# Editing a minibinder against a fungal Cx9C domain

A tryptophan on one of the target's helices was the most distinctive residue of this site, flanked by methionine, leucine and charged side chains. The target was the IMS import disulfide relay-system CHCH-CHCH-like Cx9C domain-containing protein of Filobasidium floriforme, and the binder had 79 residues. All structures and binding effects here came from prediction rather than measurement.

Target sequence: MDIAYNLVASKCAQQMQAYQECVMKNQDGNWADICRDQSQAVTQCANETIPNLSSLKTTCQSQIETYTRCVDSASRTGLSDKEMEESCRDSMKDLWKCCEGVLGGVAGGSS

Starting binder: MSRSSRARSLLDVDVDELARRAPGVSPEDVERMRRIVNQIRREAERRGSPEAIEMADRILLLIMLTNEIFPQFPPALAQ

Here is the predicted structure of the unmutated complex.
């Protein structure tokens, strides 16, 4: 049983290396925009490698954004690790539950 | 918490080491990423099943791919 990151790192190594090289060449600029093609190539390879990864992103996009925004807000307001985890626990669990819904039916569905 | 894990998943990644390889990432972005990894790891540990570990890795991968502002982890770090 392979962890999803290991599968992506194995099958998408060339795309990930190209992205890293682009970021390193552009580290004093806006590398997120400059290296977008390389980032998209990694994402495309990851979607081809991991079953349902694209469906997870599409289905759970709002939960991903809500959780990420909560963590970002906690960092900007200076919350401690414990305060951030308490404040963002519901959004993290909502994201987790959304992902379980997408994948849980494929995994046999017994609970 | 697991002490026997190898760094072959996002759950066990050393975010500070990865940030050194992507020096355009601010200390604030590194802290946010560390916090996300830690919280997702703790939830997987609380649930305590192999399925929870797989889910946590998938969630972290989704967050990293969606946010584009985090460096993608290179194959050399995953070796």

Each step edited the incumbent, meaning the best design so far, and was compared with it.

## 1. Binder positions 7 and 40

In the prediction, p.Ala7Pro + p.Ile40Phe seemed to help binding. On helix 2, Ile40 had touched only target Met92, whereas Phe40 also reached Tyr67 and Trp96, plausibly suiting that aromatic patch. Loop residue Pro7 picked up target Tyr5. Either edit could have been responsible, and both entered the incumbent.

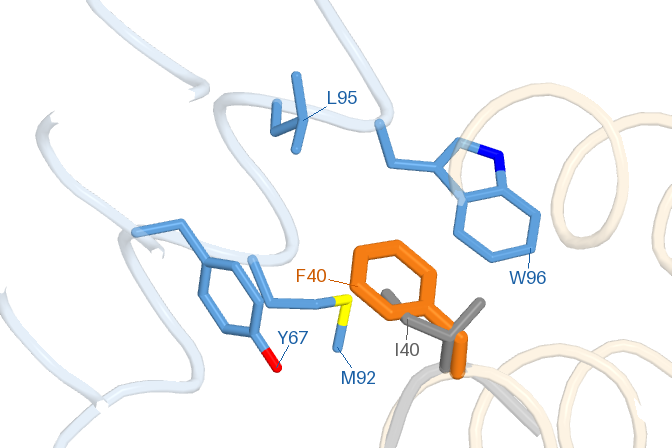
Close-up of p.Ile40Phe with target Tyr67, Met92, Leu95 and Trp96, showing the old side chain in gray, the new in orange and target residues in blue. These views use one predicted model apiece and draw its polar contacts as dashes; the text goes by what most predictions agree on, which may be fewer bonds.

## 2. Binder positions 7 and 56

Checked in silico, p.Pro7Gly + p.Ala56Gly looked like a wash. Gly7 lost target Tyr5, and Gly56 on helix 3 only grazed Trp96, where alanine had rested. Neither small contact appeared essential. The incumbent stayed.

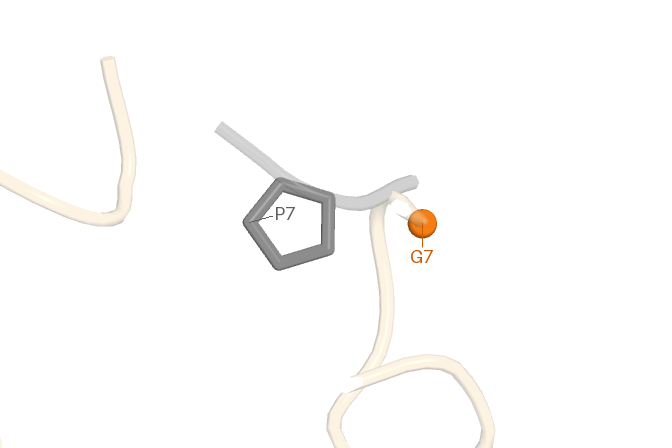
The p.Pro7Gly edit, with the old binder laid onto the new pose and no target residue near enough to draw.

## 3. Binder positions 47 and 52

The predicted outcome for p.Arg47Phe + p.Ala52Leu was a large loss against the incumbent. Arg47 on helix 2 had lain against target Trp96 and formed a salt bridge with Glu100, and Ala52 on helix 3 had also touched Trp96. Both replacements hardly met the ring, and the bridge vanished. Extra hydrophobic bulk apparently could not replace fit and charge pairing.

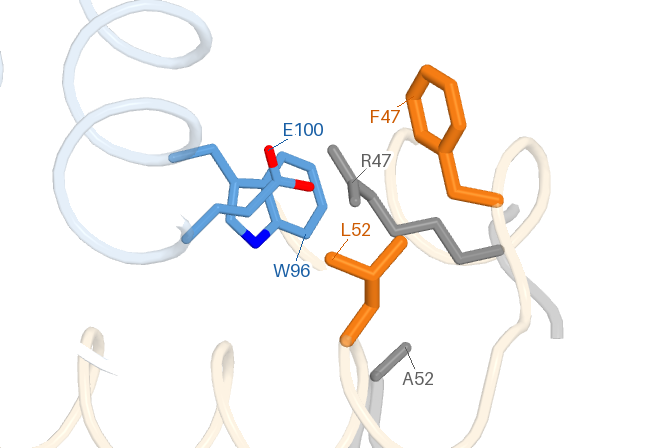
The p.Arg47Phe + p.Ala52Leu edits beside target Trp96 and Glu100.

## 4. Binder positions 73 and 78

In the p.Phe73Leu + p.Ala78Val variant, modelled recognition of the target about equalled the incumbent's. Neither helix 4 position had held a steady contact. Leu73 now met target Tyr5 and Val78 met Met16, but this added contact did not displace the incumbent.

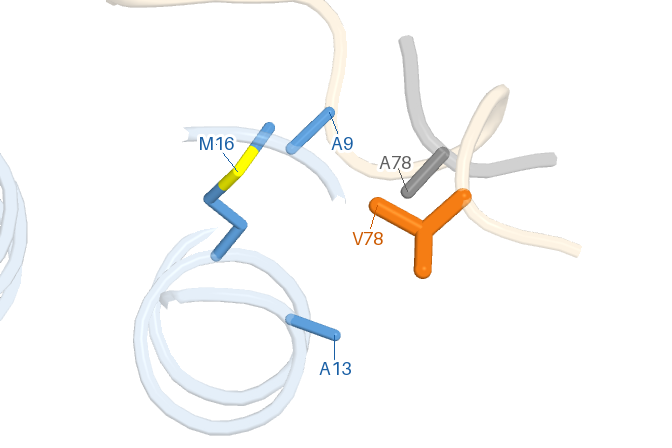
The p.Ala78Val edit with target Ala9, Ala13 and Met16.

## 5. Binder positions 43 and 57

The pair p.Glu43Asp + p.Asp57Thr left a weaker predicted binder. Asp43 on helix 2 kept glutamate's contacts with target Met92 and Trp96. On helix 3, Asp57 had touched target Ile3 and hydrogen-bonded to the backbone of Ala4 and Tyr5, while Thr57 bonded to Asp2 instead. Losing that backbone grip seemed the likelier cause.

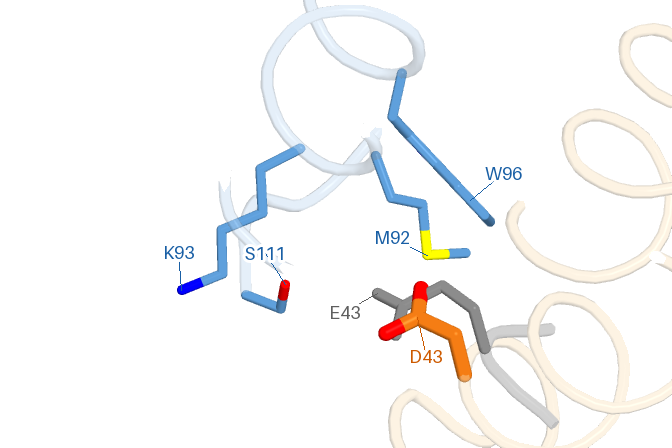
The p.Glu43Asp edit near target Met92, Lys93 and Trp96.

## 6. Binder positions 21 and 73

Compared with the incumbent, p.Arg21Met + p.Phe73Leu produced roughly equivalent computed binding. Position 21 on helix 1 had no steady contact before or after, and Leu73 merely brushed target Met16. With so little changed at the interface, the incumbent remained.

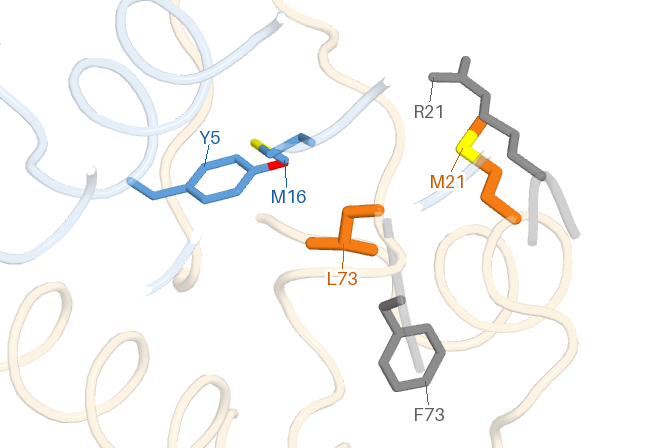
The p.Arg21Met + p.Phe73Leu edits with target Tyr5 and Met16, the old binder overlaid on the new pose.

## 7. Binder positions 43 and 58

In the model, p.Glu43Ala + p.Arg58Glu seemed not to matter for binding. Ala43 still touched target Met92 and Trp96, suggesting that the acid group was dispensable. Glu58 on helix 3 kept target Leu56 but lost Ile50. Neither edit was retained.

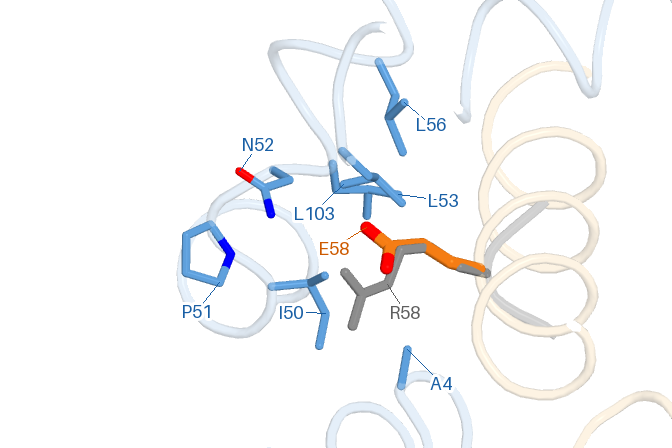
The p.Arg58Glu edit among target residues including Ala4, Ile50, Leu53 and Leu56.

## 8. Binder positions 43 and 61

Tested in silico, p.Glu43Tyr + p.Leu61Glu looked like a downgrade. Tyr43 added target Lys93 to the existing Met92 and Trp96 contacts. Position 61 on helix 3 traded target Ala4 for Tyr5, and the pose shifted. Either the bulky ring or a charge replacing leucine could have disturbed the fit.

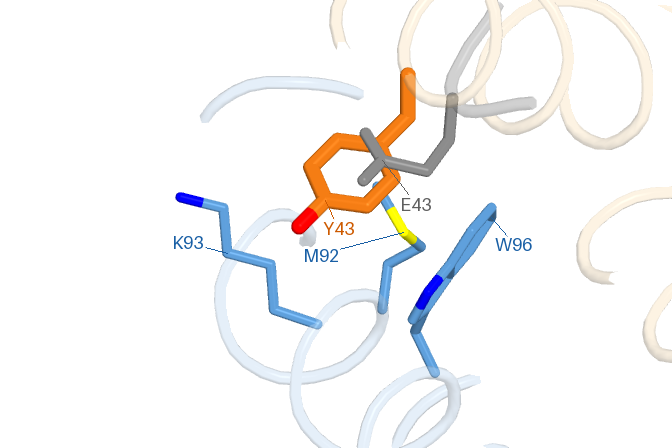
The p.Glu43Tyr edit with target Met92, Lys93 and Trp96.

## 9. Binder positions 50 and 71

For p.Pro50Glu + p.Pro71Lys, the computed outcome was a gain. Pro71 on helix 4 had scarcely reached target Tyr19. Lys71 lay against it and hydrogen-bonded to Ser39 and Thr43, as suits a long chain with a donor tip. Nearby, binder Ile69 gained target Trp31.

Position 50 on helix 3 made no steady contact either way, so lysine was the more visible explanation, though it was not tested alone. Both edits joined the incumbent.

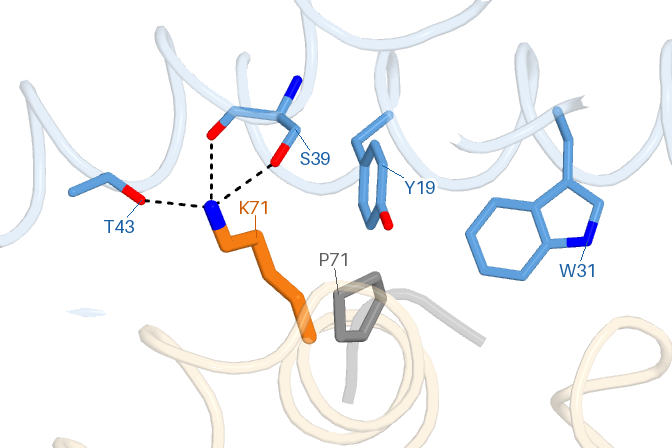
The p.Pro71Lys edit with target Tyr19, Trp31, Ser39 and Thr43.

## 10. Binder positions 32 and 57

With p.Arg32His + p.Asp57Met, predicted recognition was poorer than in the incumbent. His32 on helix 2 gained a hydrogen bond to target Ser75 but lost arginine's Val71 contact and salt bridge to Asp72. Met57 touched target Asp2, giving up the backbone bonds to Ala4 and Tyr5. Either polar loss could have mattered.

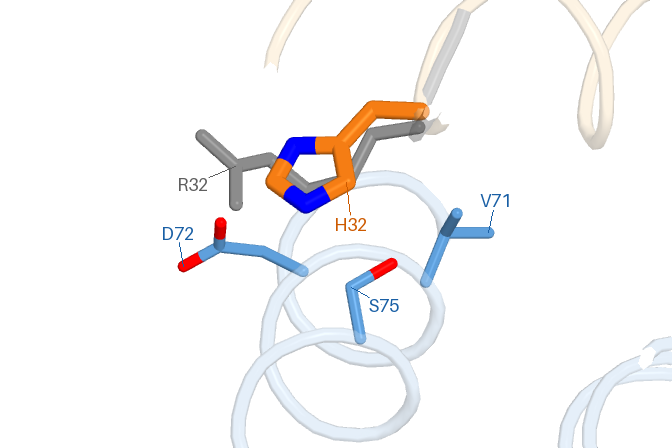
The p.Arg32His edit with target Val71, Asp72 and Ser75.

## 11. Binder positions 10 and 36

The edits p.Leu10Lys + p.Ile36Ala left the binder weaker in the prediction. Loop residue Leu10 had rested on target Tyr5, while lysine found no steady partner. On helix 2, Ala36 kept target Tyr67 but no longer reached Val71. Both edits removed hydrophobic contact, a plausible source of the decline.

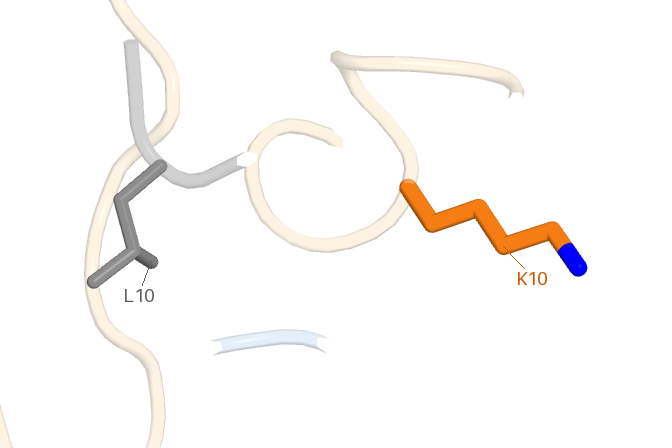
The p.Leu10Lys edit, with the old binder superimposed on the new pose and no target residue within drawing range.

## 12. Binder positions 57 and 76

Against the incumbent, p.Asp57Val + p.Ala76Thr produced looser modelled binding. Position 76 on helix 4 only skimmed target Gln20 before and after. Val57, like methionine, touched target Asp2 and could not reproduce aspartate's hydrogen bonds. That again suggested the target's N-terminal backbone needed a well-placed acceptor.

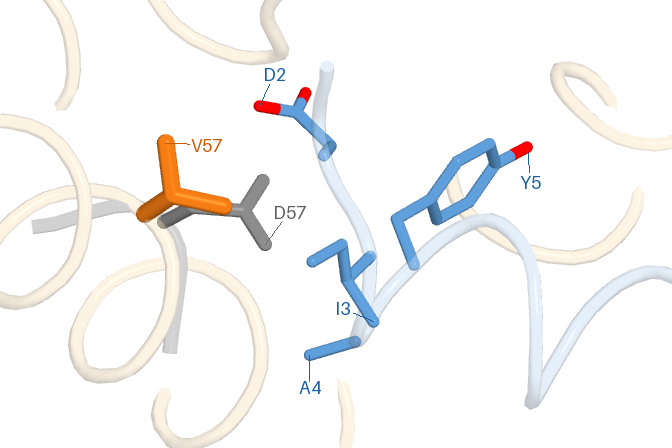
The p.Asp57Val edit beside target Asp2, Ile3, Ala4 and Tyr5.

## 13. Binder positions 55 and 59

The combination p.Met55Tyr + p.Ile59Met seemed to hurt predicted binding severely. On helix 3, Met55 had contacted target Trp96, Cys99, Glu100 and Leu103, and Ile59 had met Leu95, Trp96 and Cys99. The variant could not be placed reliably, so its contacts were unknown. The new shapes may have fitted this hydrophobic patch poorly.

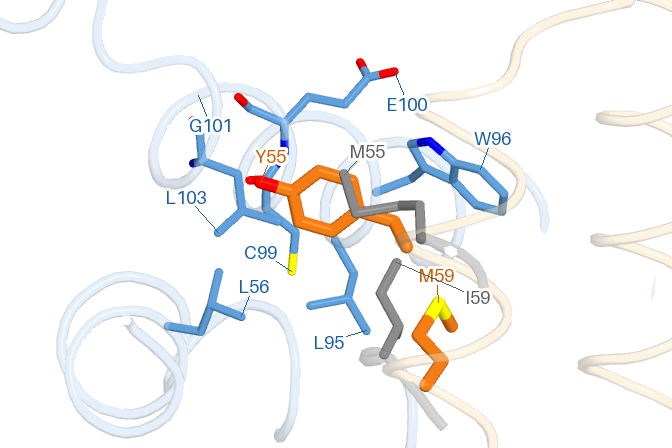
The p.Met55Tyr + p.Ile59Met variant laid onto the earlier pose, near target Leu95, Trp96, Cys99 and Leu103.

## 14. Binder positions 39 and 55

Checked computationally, p.Gln39Phe + p.Met55Leu looked like a downgrade. Phe39 on helix 2 spread farther, reaching target Met84, Cys88 and Arg89, but gave up glutamine's hydrogen bonds to Tyr67 and the Glu85 backbone. Leu55 fell short of target Leu103. The broader contact apparently did not repay those losses.

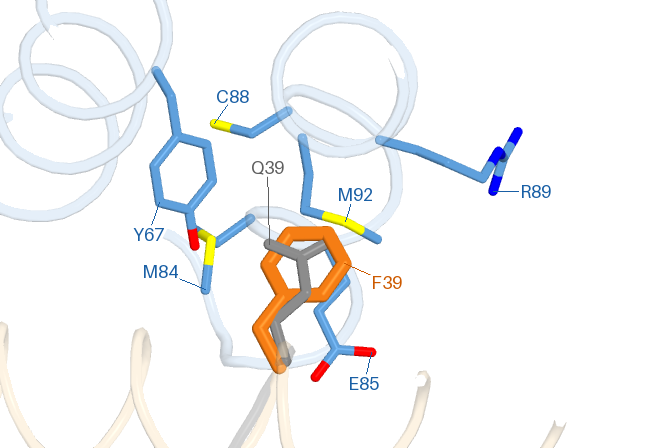
The p.Gln39Phe edit among target Tyr67, Met84, Glu85, Cys88, Arg89 and Met92.

## 15. Binder positions 44 and 71

The predicted result for p.Ala44Glu + p.Lys71Arg was a large loss. Arg71 lost lysine's bonds to target Ser39 and Thr43, making only a backbone hydrogen bond to Tyr19. The pose shifted, and binder Asp57 lost its backbone bonds too. Arginine's broad tip may not have fitted, although Glu44 on helix 2, grazing target Trp96 as alanine had, could have contributed.

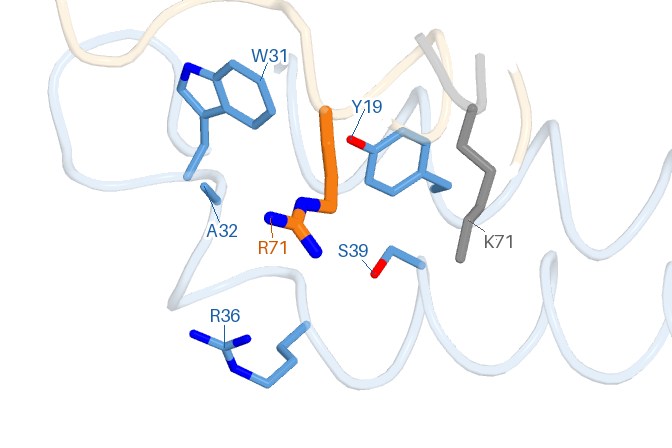
The p.Lys71Arg edit with target Tyr19, Trp31 and Ser39, the old binder laid onto the new pose.

## 16. Binder positions 58 and 61

In the p.Arg58Leu + p.Leu61Tyr variant, computed recognition about matched the incumbent's. Leu58 exchanged target Ile50 for Leu103, and Tyr61 exchanged target Ala4 for Val8 and Ala46. These helix 3 edits seemed to trade comparable nonpolar contacts, and the incumbent stood.

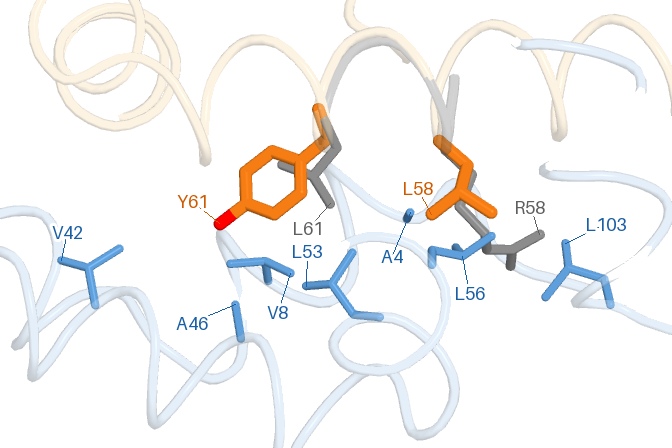
The p.Arg58Leu + p.Leu61Tyr edits with target Ala4, Val8, Ala46, Leu56 and Leu103.

## The resulting design

The best design came from step 9 and carried p.Ala7Pro + p.Ile40Phe + p.Pro50Glu + p.Pro71Lys. It was predicted to bind better than the start, with a confidently modelled interface.

Final binder: MSRSSRPRSLLDVDVDELARRAPGVSPEDVERMRRIVNQFRREAERRGSEEAIEMADRILLLIMLTNEIFKQFPPALAQ

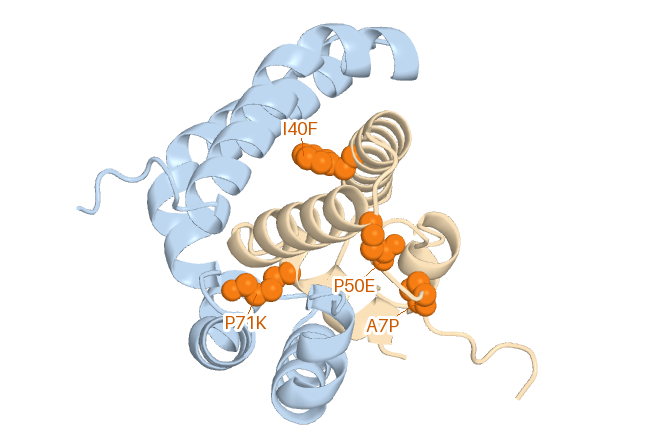
The whole final complex, with the target in pale blue, the binder in pale orange and side chains differing from the start as orange spheres.

## What the predictions favored

Because edits came in pairs, these preferences were inferences. Around target Tyr67, Met92 and Trp96, the predictions favored fitted hydrophobic side chains: binder Ile36, Phe40, Met55 and Ile59. Binder Leu10 supplied similar contact at target Tyr5.

They also favored specific polar partners: binder Asp57 for the target's N-terminal backbone, Gln39 for target Tyr67 and Glu85, and Lys71 for target Ser39 and Thr43. Binder Arg32 and Arg47 paired with target Asp72 and Glu100.

Binder positions 7, 21, 56, 58, 73 and 78 tolerated the replacements tried. The changes to avoid were trading hydrogen bonds or salt bridges for hydrophobic bulk, reshaping the binder's 55/59 pair, and assuming that arginine could stand in for lysine.